The target was a Knr4/Smi1-like domain-containing protein from Oxalobacteraceae, possibly a single domain of it: MNGQQQTFKVKKVKANMTGVTTERITELEVAIGLQLPEDVRSMYGISNGYKGPTECQLLYPADAESEILSMNRLKEEPWFPKQFHSLVLVGDDGCGNLIGFDWATGRGVLWNPSDGDSVQQSRGSVTEIWEYVIDWYKTIG

Its binding site combined loops and neighbouring helices, with hydrophobic, acidic and backbone groups on offer. The starting design was a 65-residue minibinder: MDESKIKFFWKQLQIFKRFFLKVVPKNEEGGKEALEGLEKAYEVSKDLDPDLDYKEFDEIIKKYR

A model of the two together, with the target as the first chain:
């Protein structure tokens, strides 16, 4: 069931009235093995994910087969950078970069896995990364 | 060769291709930044499995470089 309505040129969150339960958020954290940062938990509290411009999923929906689970299983791969073992991946920018929060540094990041262990952007929070991506799409758009 | 790594980076290339087909014609500067990302993903994928079909990616790189 698609309970979210997206604006055509997304500049604001279109929250549905049913967020993700605290129980489901906890299930995700257990499966991932890392806690979600407060701003991500708050977003899930008001919406099942956060869709950005075009095919951008700033925060993956919390569905049973959610990308948030499969993306975080990348940490199990031997090729995954070891310094990112505390990075919780939460979404993407629709252009091949991943969005996450690194508990080892306390920073939100935008990361291109093809760059190895170098991040594209680093901010004080995931929310600031979300704002960067949204603003980037306004600039190119 | 690690098949899961090959599949992941091949998928990354498909995402970059879709972005170039849908978005880049509107903004050359954003396209240049995205091209750098595509080129990195392309080189990683070619190093992992050079036998995949890169023709379309070769055309994108030539066109926007």
């Amino acid at each position: 069931m698609n309970g979210q309505q997206q604006t055509f040129k997304v500049k604001k969150v279109k929250a549905n009235m049913t967020g993700v339960t605290t129980e489901r958020i906890t299930e995700l954290e257990v499966a991932i093995g890392l806690q979600l940062p407060e701003d991500v938990r708050s977003m899930y509290g008001i919406s099942n994910g956060y869709k950005g411009p075009t095919e951008c999923q700033l925060l993956y929906p919390a569905d049973a087969e959610s990308e948030i689970l499969s993306m975080n299983r990348l940490k199990e791969e031997p090729w995954f950078p070891k310094q990112f073992h505390s990075l919780v991946l939460v979404g993407d920018d629709g252009c091949g970069n991943l969005i996450g929060f690194d508990w080892a540094t306390g920073r939100g990041v935008l990361w291109n896995p093809s760059d190895g262990d170098s991040v594209q952007q680093s901010r004080g929070s995931v929310t600031e990364i979300w704002e960067y991506v949204i603003d980037w799409y306004k600039t190119i758009g | 060769m690690d098949e899961s790594k090959i599949k992941f980076f091949w998928k990354q290339l498909q995402i970059f291709k879709r972005f170039f087909l849908k978005v880049v014609p509107k903004n050359e500067e954003g396209g240049k930044e995205a091209l750098e990302g595509l080129e990195k993903a392309y080189e990683v994928s070619k190093d992992l499995d050079p036998d995949l079909d890169y023709k379309e990616f070769d055309e994108i790189i030539k066109k926007y470089r």

All structures were computed, and each mutation's effect was inferred from a model's assessment of the interface, with nothing measured. Every variant was built on the current lead, initially the starting design.

## Variant 1: p.Gln12Tyr

Binder Gln12, in helix 1, hydrogen-bonded to the backbone of target Gly96. In the current lead, tyrosine seemed unfavorable to predicted binding. It kept that bond, added one to target Asn112 and rested against Gly96 and Pro113, while binder Arg18 lost its salt bridge to target Glu55. The ring may have been too bulky here, despite its extra contacts.

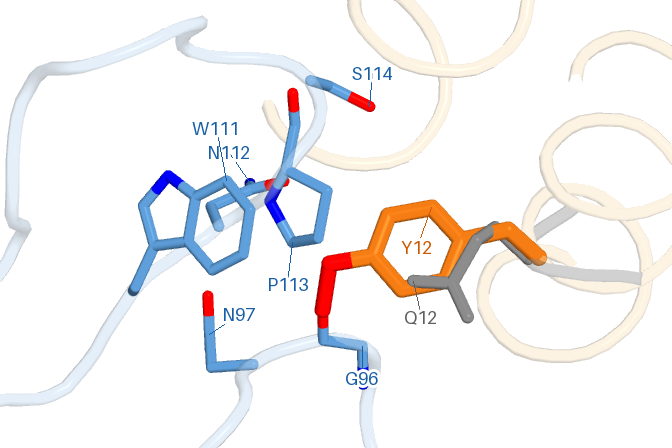
p.Gln12Tyr near target Gly96, Asn112 and Pro113, with the old side chain gray, the new one orange and target residues blue. Throughout, dashed lines are the polar contacts of just the one model drawn; the description keeps to bonds found in a majority of the models.

## Variant 2: p.Gln12Phe

Phenylalanine replaced the same glutamine, the partner of target Gly96. Against the current lead, predicted binding was weaker. The ring contacted target Gly96, Leu98 and Pro113 but could not supply the hydrogen bond. Both aromatic results suggested that a slimmer polar residue suited this spot.

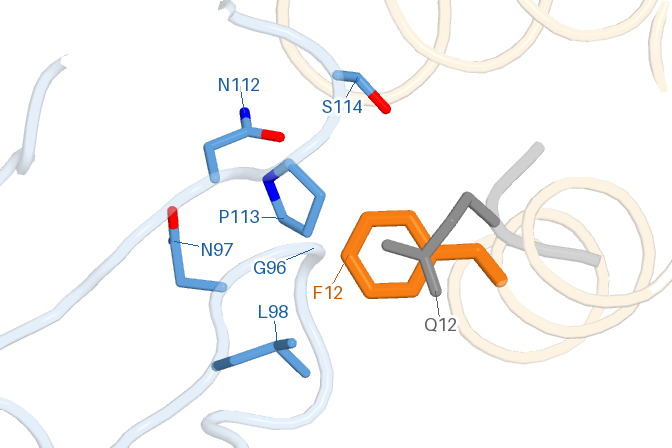
p.Gln12Phe near target Gly96, Leu98 and Pro113.

## Variant 3: p.Glu33Thr

Binder Glu33, in helix 2, hydrogen-bonded to target Trp136. Threonine left modelled binding about as it was and was not adopted. The shorter side chain only grazed Trp136, so the bond probably contributed little.

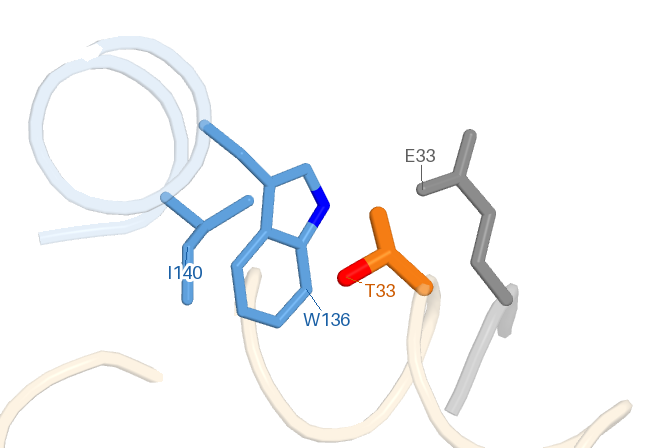
p.Glu33Thr beside target Trp136 and Ile140.

## Variant 4: p.Lys5Leu

Binder Lys5, early in helix 1, lay against target Trp79. Introducing leucine gave much looser predicted binding. Leucine still touched Trp79, but binder Phe9 lost that contact, and binder Lys22 and Val44 lost their links to target Glu55 and Ser114. A branched hydrophobe may have shifted how the binder sat.

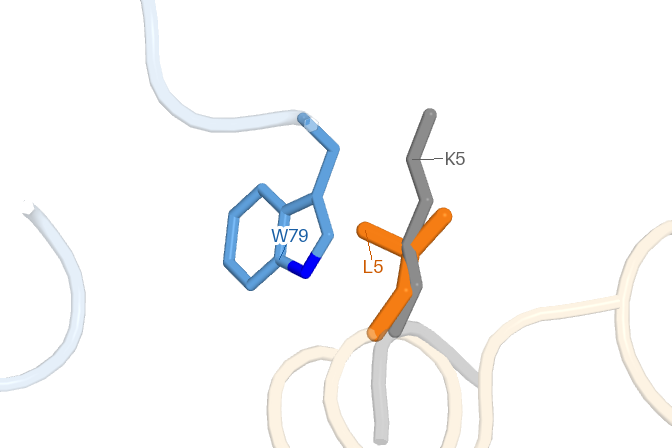
p.Lys5Leu beside target Trp79.

## Variant 5: p.Arg18Phe

Binder Arg18, in helix 1, leaned on target Glu55 and formed a salt bridge with it. Given phenylalanine, the binder was expected to bind much the same, and the lead stayed. The ring found no lasting partner, and binder Lys22 also lost its bridge to Glu55, suggesting that these charge pairs were dispensable in this background.

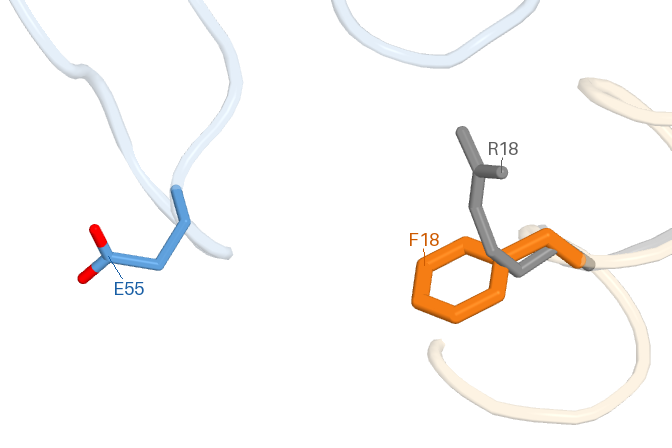
p.Arg18Phe beside target Glu55.

## Variant 6: p.Lys5Tyr

Tyrosine replaced the binder lysine resting on target Trp79. Predicted engagement faded sharply. The Trp79 contact persisted and binder Lys26 reached target Gly141, so the contacts did not explain the drop. As with leucine, a more hydrophobic side chain seemed unwelcome.

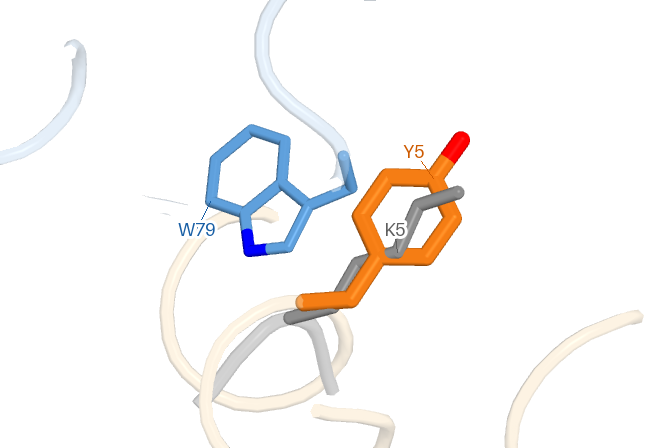
p.Lys5Tyr beside target Trp79.

## Variant 7: p.Lys5Gln

Glutamine took the place of binder Lys5 against target Trp79. It appeared favorable to predicted binding, and this variant became the current lead. Gln5 kept the Trp79 contact, and binder Val23 picked up target Thr54. A flexible, neutral, polar side chain may have covered the ring while remaining comfortable in water, though the contacts showed no clear cause.

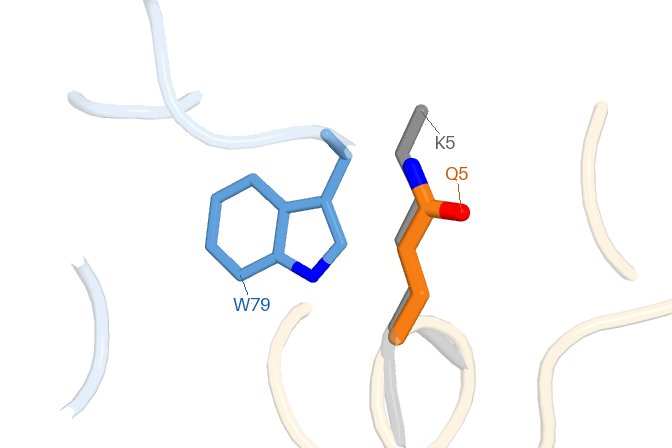
p.Lys5Gln beside target Trp79.

## Variant 8: p.Phe8Leu

Binder Phe8, in helix 1, nestled among target Leu74, Trp79 and Pro113. Compared with the current lead, now carrying Gln5, leucine gave weaker computed binding. It retained Leu74 and Trp79 but traded Pro113 for target Met71, perhaps because it was too short to span the original patch.

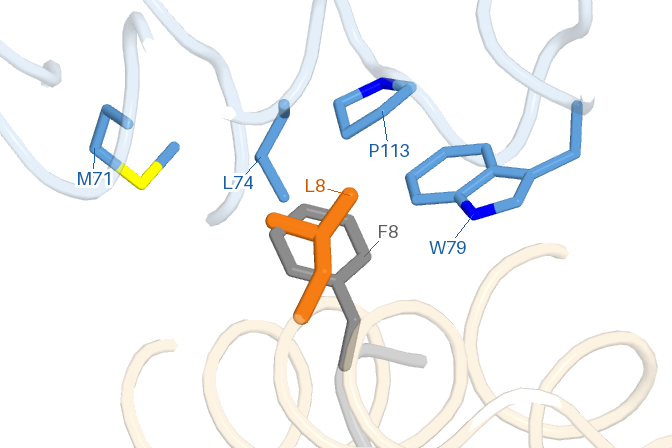
p.Phe8Leu among target Met71, Leu74, Trp79 and Pro113.

## Variant 9: p.Phe8Met

Methionine replaced the same ring between target Leu74, Trp79 and Pro113. It left predicted binding essentially unchanged and was not kept. Met8 preserved those contacts, suggesting that reach mattered more than aromaticity. Binder Arg18 lost its salt bridge with both leucine and methionine, so that loss could not account for their difference.

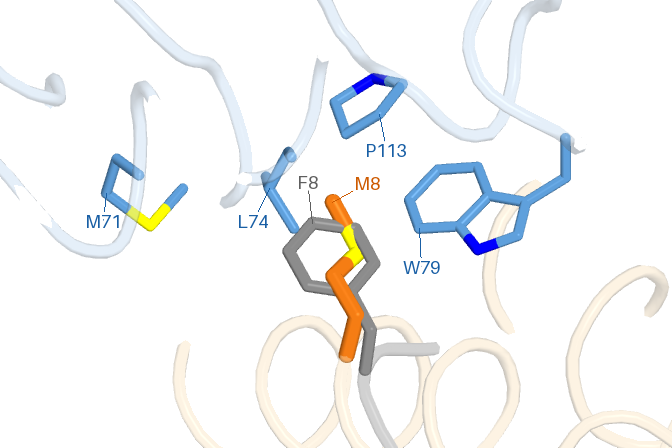
p.Phe8Met among target Met71, Leu74, Trp79 and Pro113.

## Variant 10: p.Phe19Asp

Binder Phe19, in helix 1, sat against target Cys95, Trp136, Tyr137 and Ile140. With aspartate introduced, modelled binding was far looser. Asp19 touched only target Gly94 and Cys95. The likely cost was leaving the hydrophobic helix surface uncovered while placing a charge beside it.

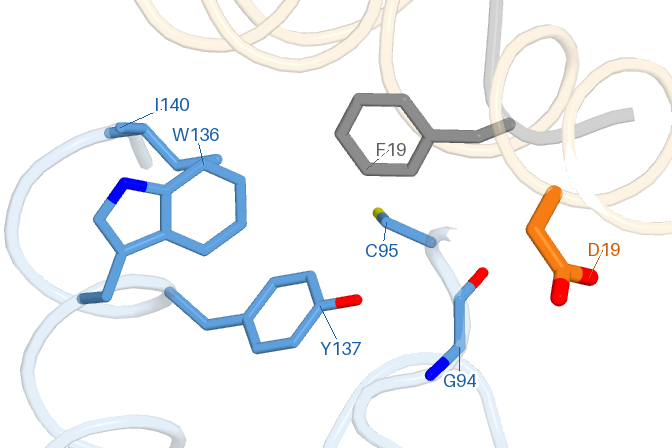
p.Phe19Asp among target Gly94, Cys95, Trp136, Tyr137 and Ile140.

## Variant 11: p.Phe16Met

Binder Phe16, in helix 1, covered target Cys95 and Gly96. With methionine, the binder was predicted to bind about equally well, and the lead was unchanged. Met16 covered the same loop residues, so the ring was apparently not essential.

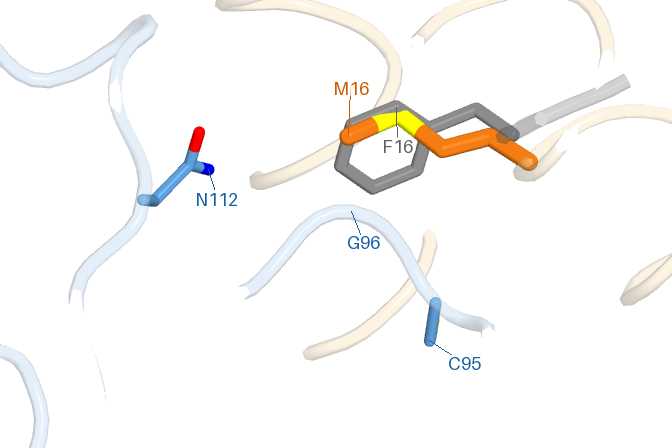
p.Phe16Met near target Cys95, Gly96 and Asn112.

## Variant 12: p.Arg18Phe

Binder Arg18, paired with target Glu55, was again changed to phenylalanine, this time alongside Gln5. Predicted engagement fell steeply. The model could not place the binder reliably, leaving no contacts to interpret. The same mutation had been neutral earlier, a warning that tolerance may not transfer between backgrounds.

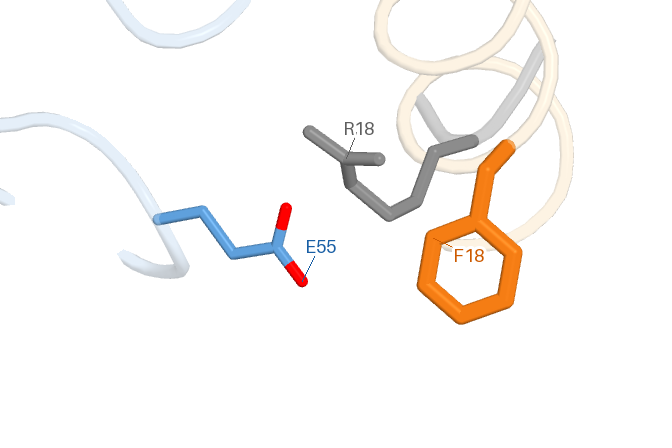
p.Arg18Phe near target Glu55, with the variant superimposed on the earlier design's pose.

## Variant 13: p.Gly37Ala

Binder Gly37, in helix 2, just brushed target Asn112. Placed in the current lead, alanine looked strongly unfavorable to computed binding. It too hardly reached Asn112, while contacts shifted elsewhere: binder Arg18 lost its bridge, and target Ile140 exchanged contact with binder Asn27 for a backbone bond to binder Lys26. Even a methyl group may have disturbed the seating of the helices.

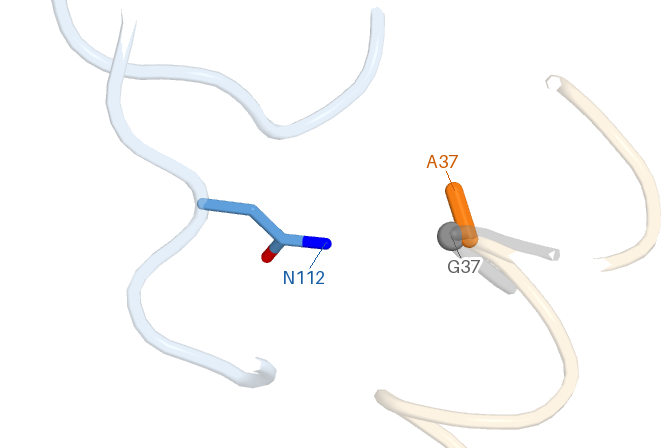
p.Gly37Ala beside target Asn112.

## Variant 14: p.Lys22Tyr

Binder Lys22, in helix 1, formed a salt bridge with target Glu55. Relative to the current lead, predicted binding with tyrosine was weaker. Tyr22 made no stable contact, binder Arg18 lost its bridge too, and binder Phe19 slipped off target Ile140. A positive charge here may have helped align the helix.

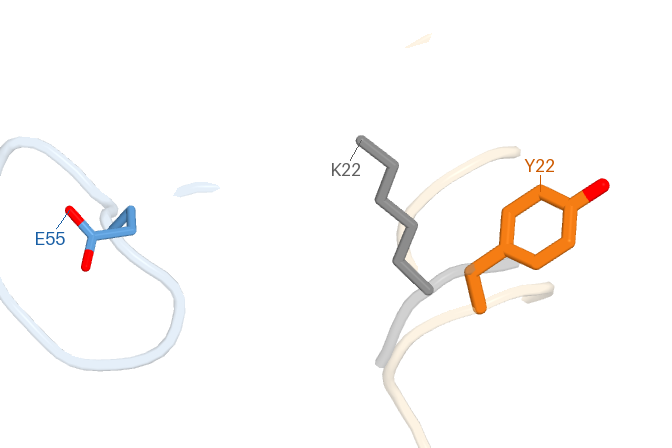
p.Lys22Tyr beside target Glu55.

## Variant 15: p.Phe9Trp

Binder Phe9, in helix 1, touched target Trp79, Pro113 and Ser114. Enlarging it to tryptophan weakened modelled binding. Trp9 kept Pro113 and Ser114 but lost Trp79, and binder Lys40 and Val44 lost packing against target Asp115 and Ser114. The larger ring possibly nudged helix 2 away from that loop.

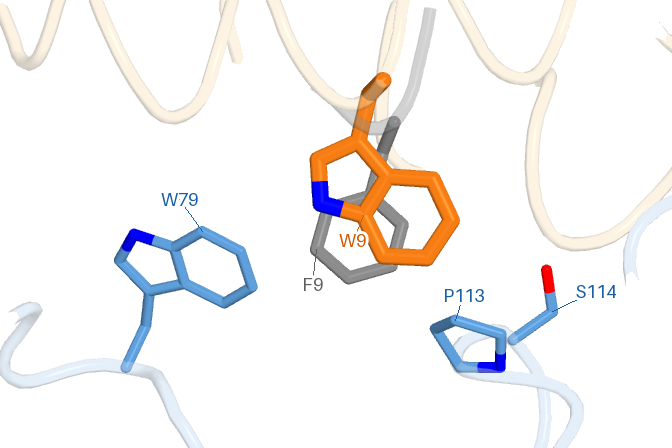
p.Phe9Trp near target Trp79, Pro113 and Ser114.

## Variant 16: p.Phe16Arg

Arginine replaced the binder ring lying over target Cys95 and Gly96. Introducing it gave much tighter predicted binding, and this variant became the current lead. Arg16 kept that packing and hydrogen-bonded to both residues' backbones, as well as to target Asn97 and Asn112. Elsewhere, binder Lys26 bonded to the backbone of target Gly141, and binder Phe9 let go of target Ser114.

Arginine's aliphatic stem probably did the job of phenylalanine or methionine, while its guanidinium group satisfied polar atoms to which neither could donate a hydrogen bond.

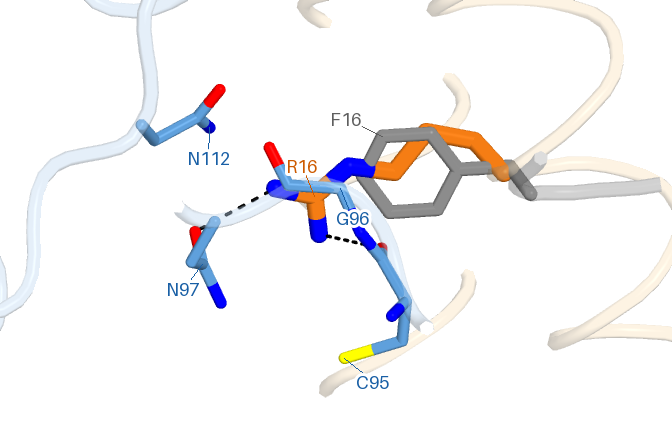
p.Phe16Arg among target Cys95, Gly96, Asn97 and Asn112.

## Variant 17: p.Phe9Ile

In the current lead, binder Phe9 bridged target Trp79 and Pro113. The isoleucine variant's predicted engagement dropped sharply. Ile9 lost both contacts and touched only target Ser114. Taken with the tryptophan result, this suggested that the position needed phenylalanine's shape as well as its hydrophobicity.

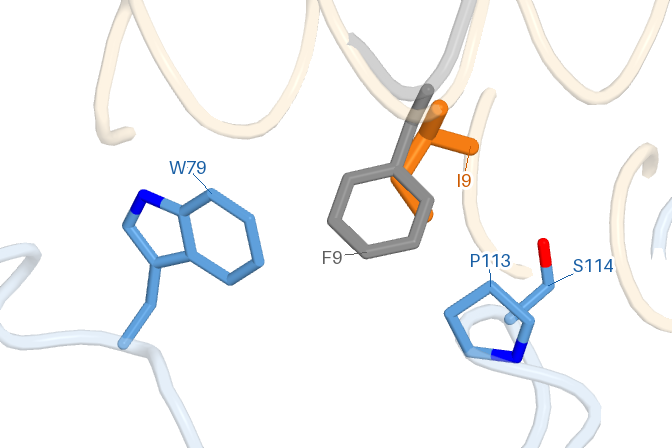
p.Phe9Ile near target Trp79, Pro113 and Ser114.

## The resulting design

The best design overall was p.Lys5Gln/p.Phe16Arg, with a confidently modelled interface and far better predicted binding than the start: MDESQIKFFWKQLQIRKRFFLKVVPKNEEGGKEALEGLEKAYEVSKDLDPDLDYKEFDEIIKKYR

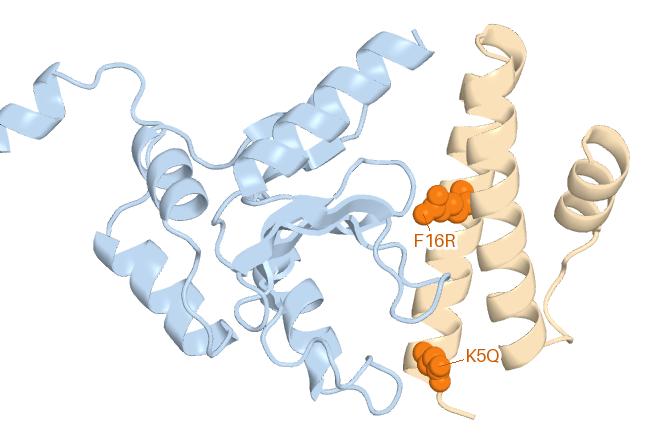
The final complex, with the target pale blue, the binder pale orange and the changed side chains, Gln5 and Arg16, as orange spheres.

The predictions favored an interface carried mainly by binder helix 1. Phe8 and Phe9 covered the patch around target Trp79 and Pro113, with methionine an acceptable substitute at position 8, while Phe19 covered target Trp136, Tyr137 and Ile140. Between these hydrophobic anchors, the target's Cys95–Gly96 backbone was best served by hydrogen-bond donors: glutamine at binder position 12 and arginine at 16. Position 5 did best with neutral, polar glutamine.

The predictions also favored keeping binder Gly37, and keeping Arg18 and Lys22 near target Glu55, although Arg18's importance varied with background and the Lys22 bridge was absent from the final model. The binder changes to avoid were leucine or tyrosine at 5, leucine at 8, tryptophan or isoleucine at 9, aromatic rings at 12 and aspartate at 19.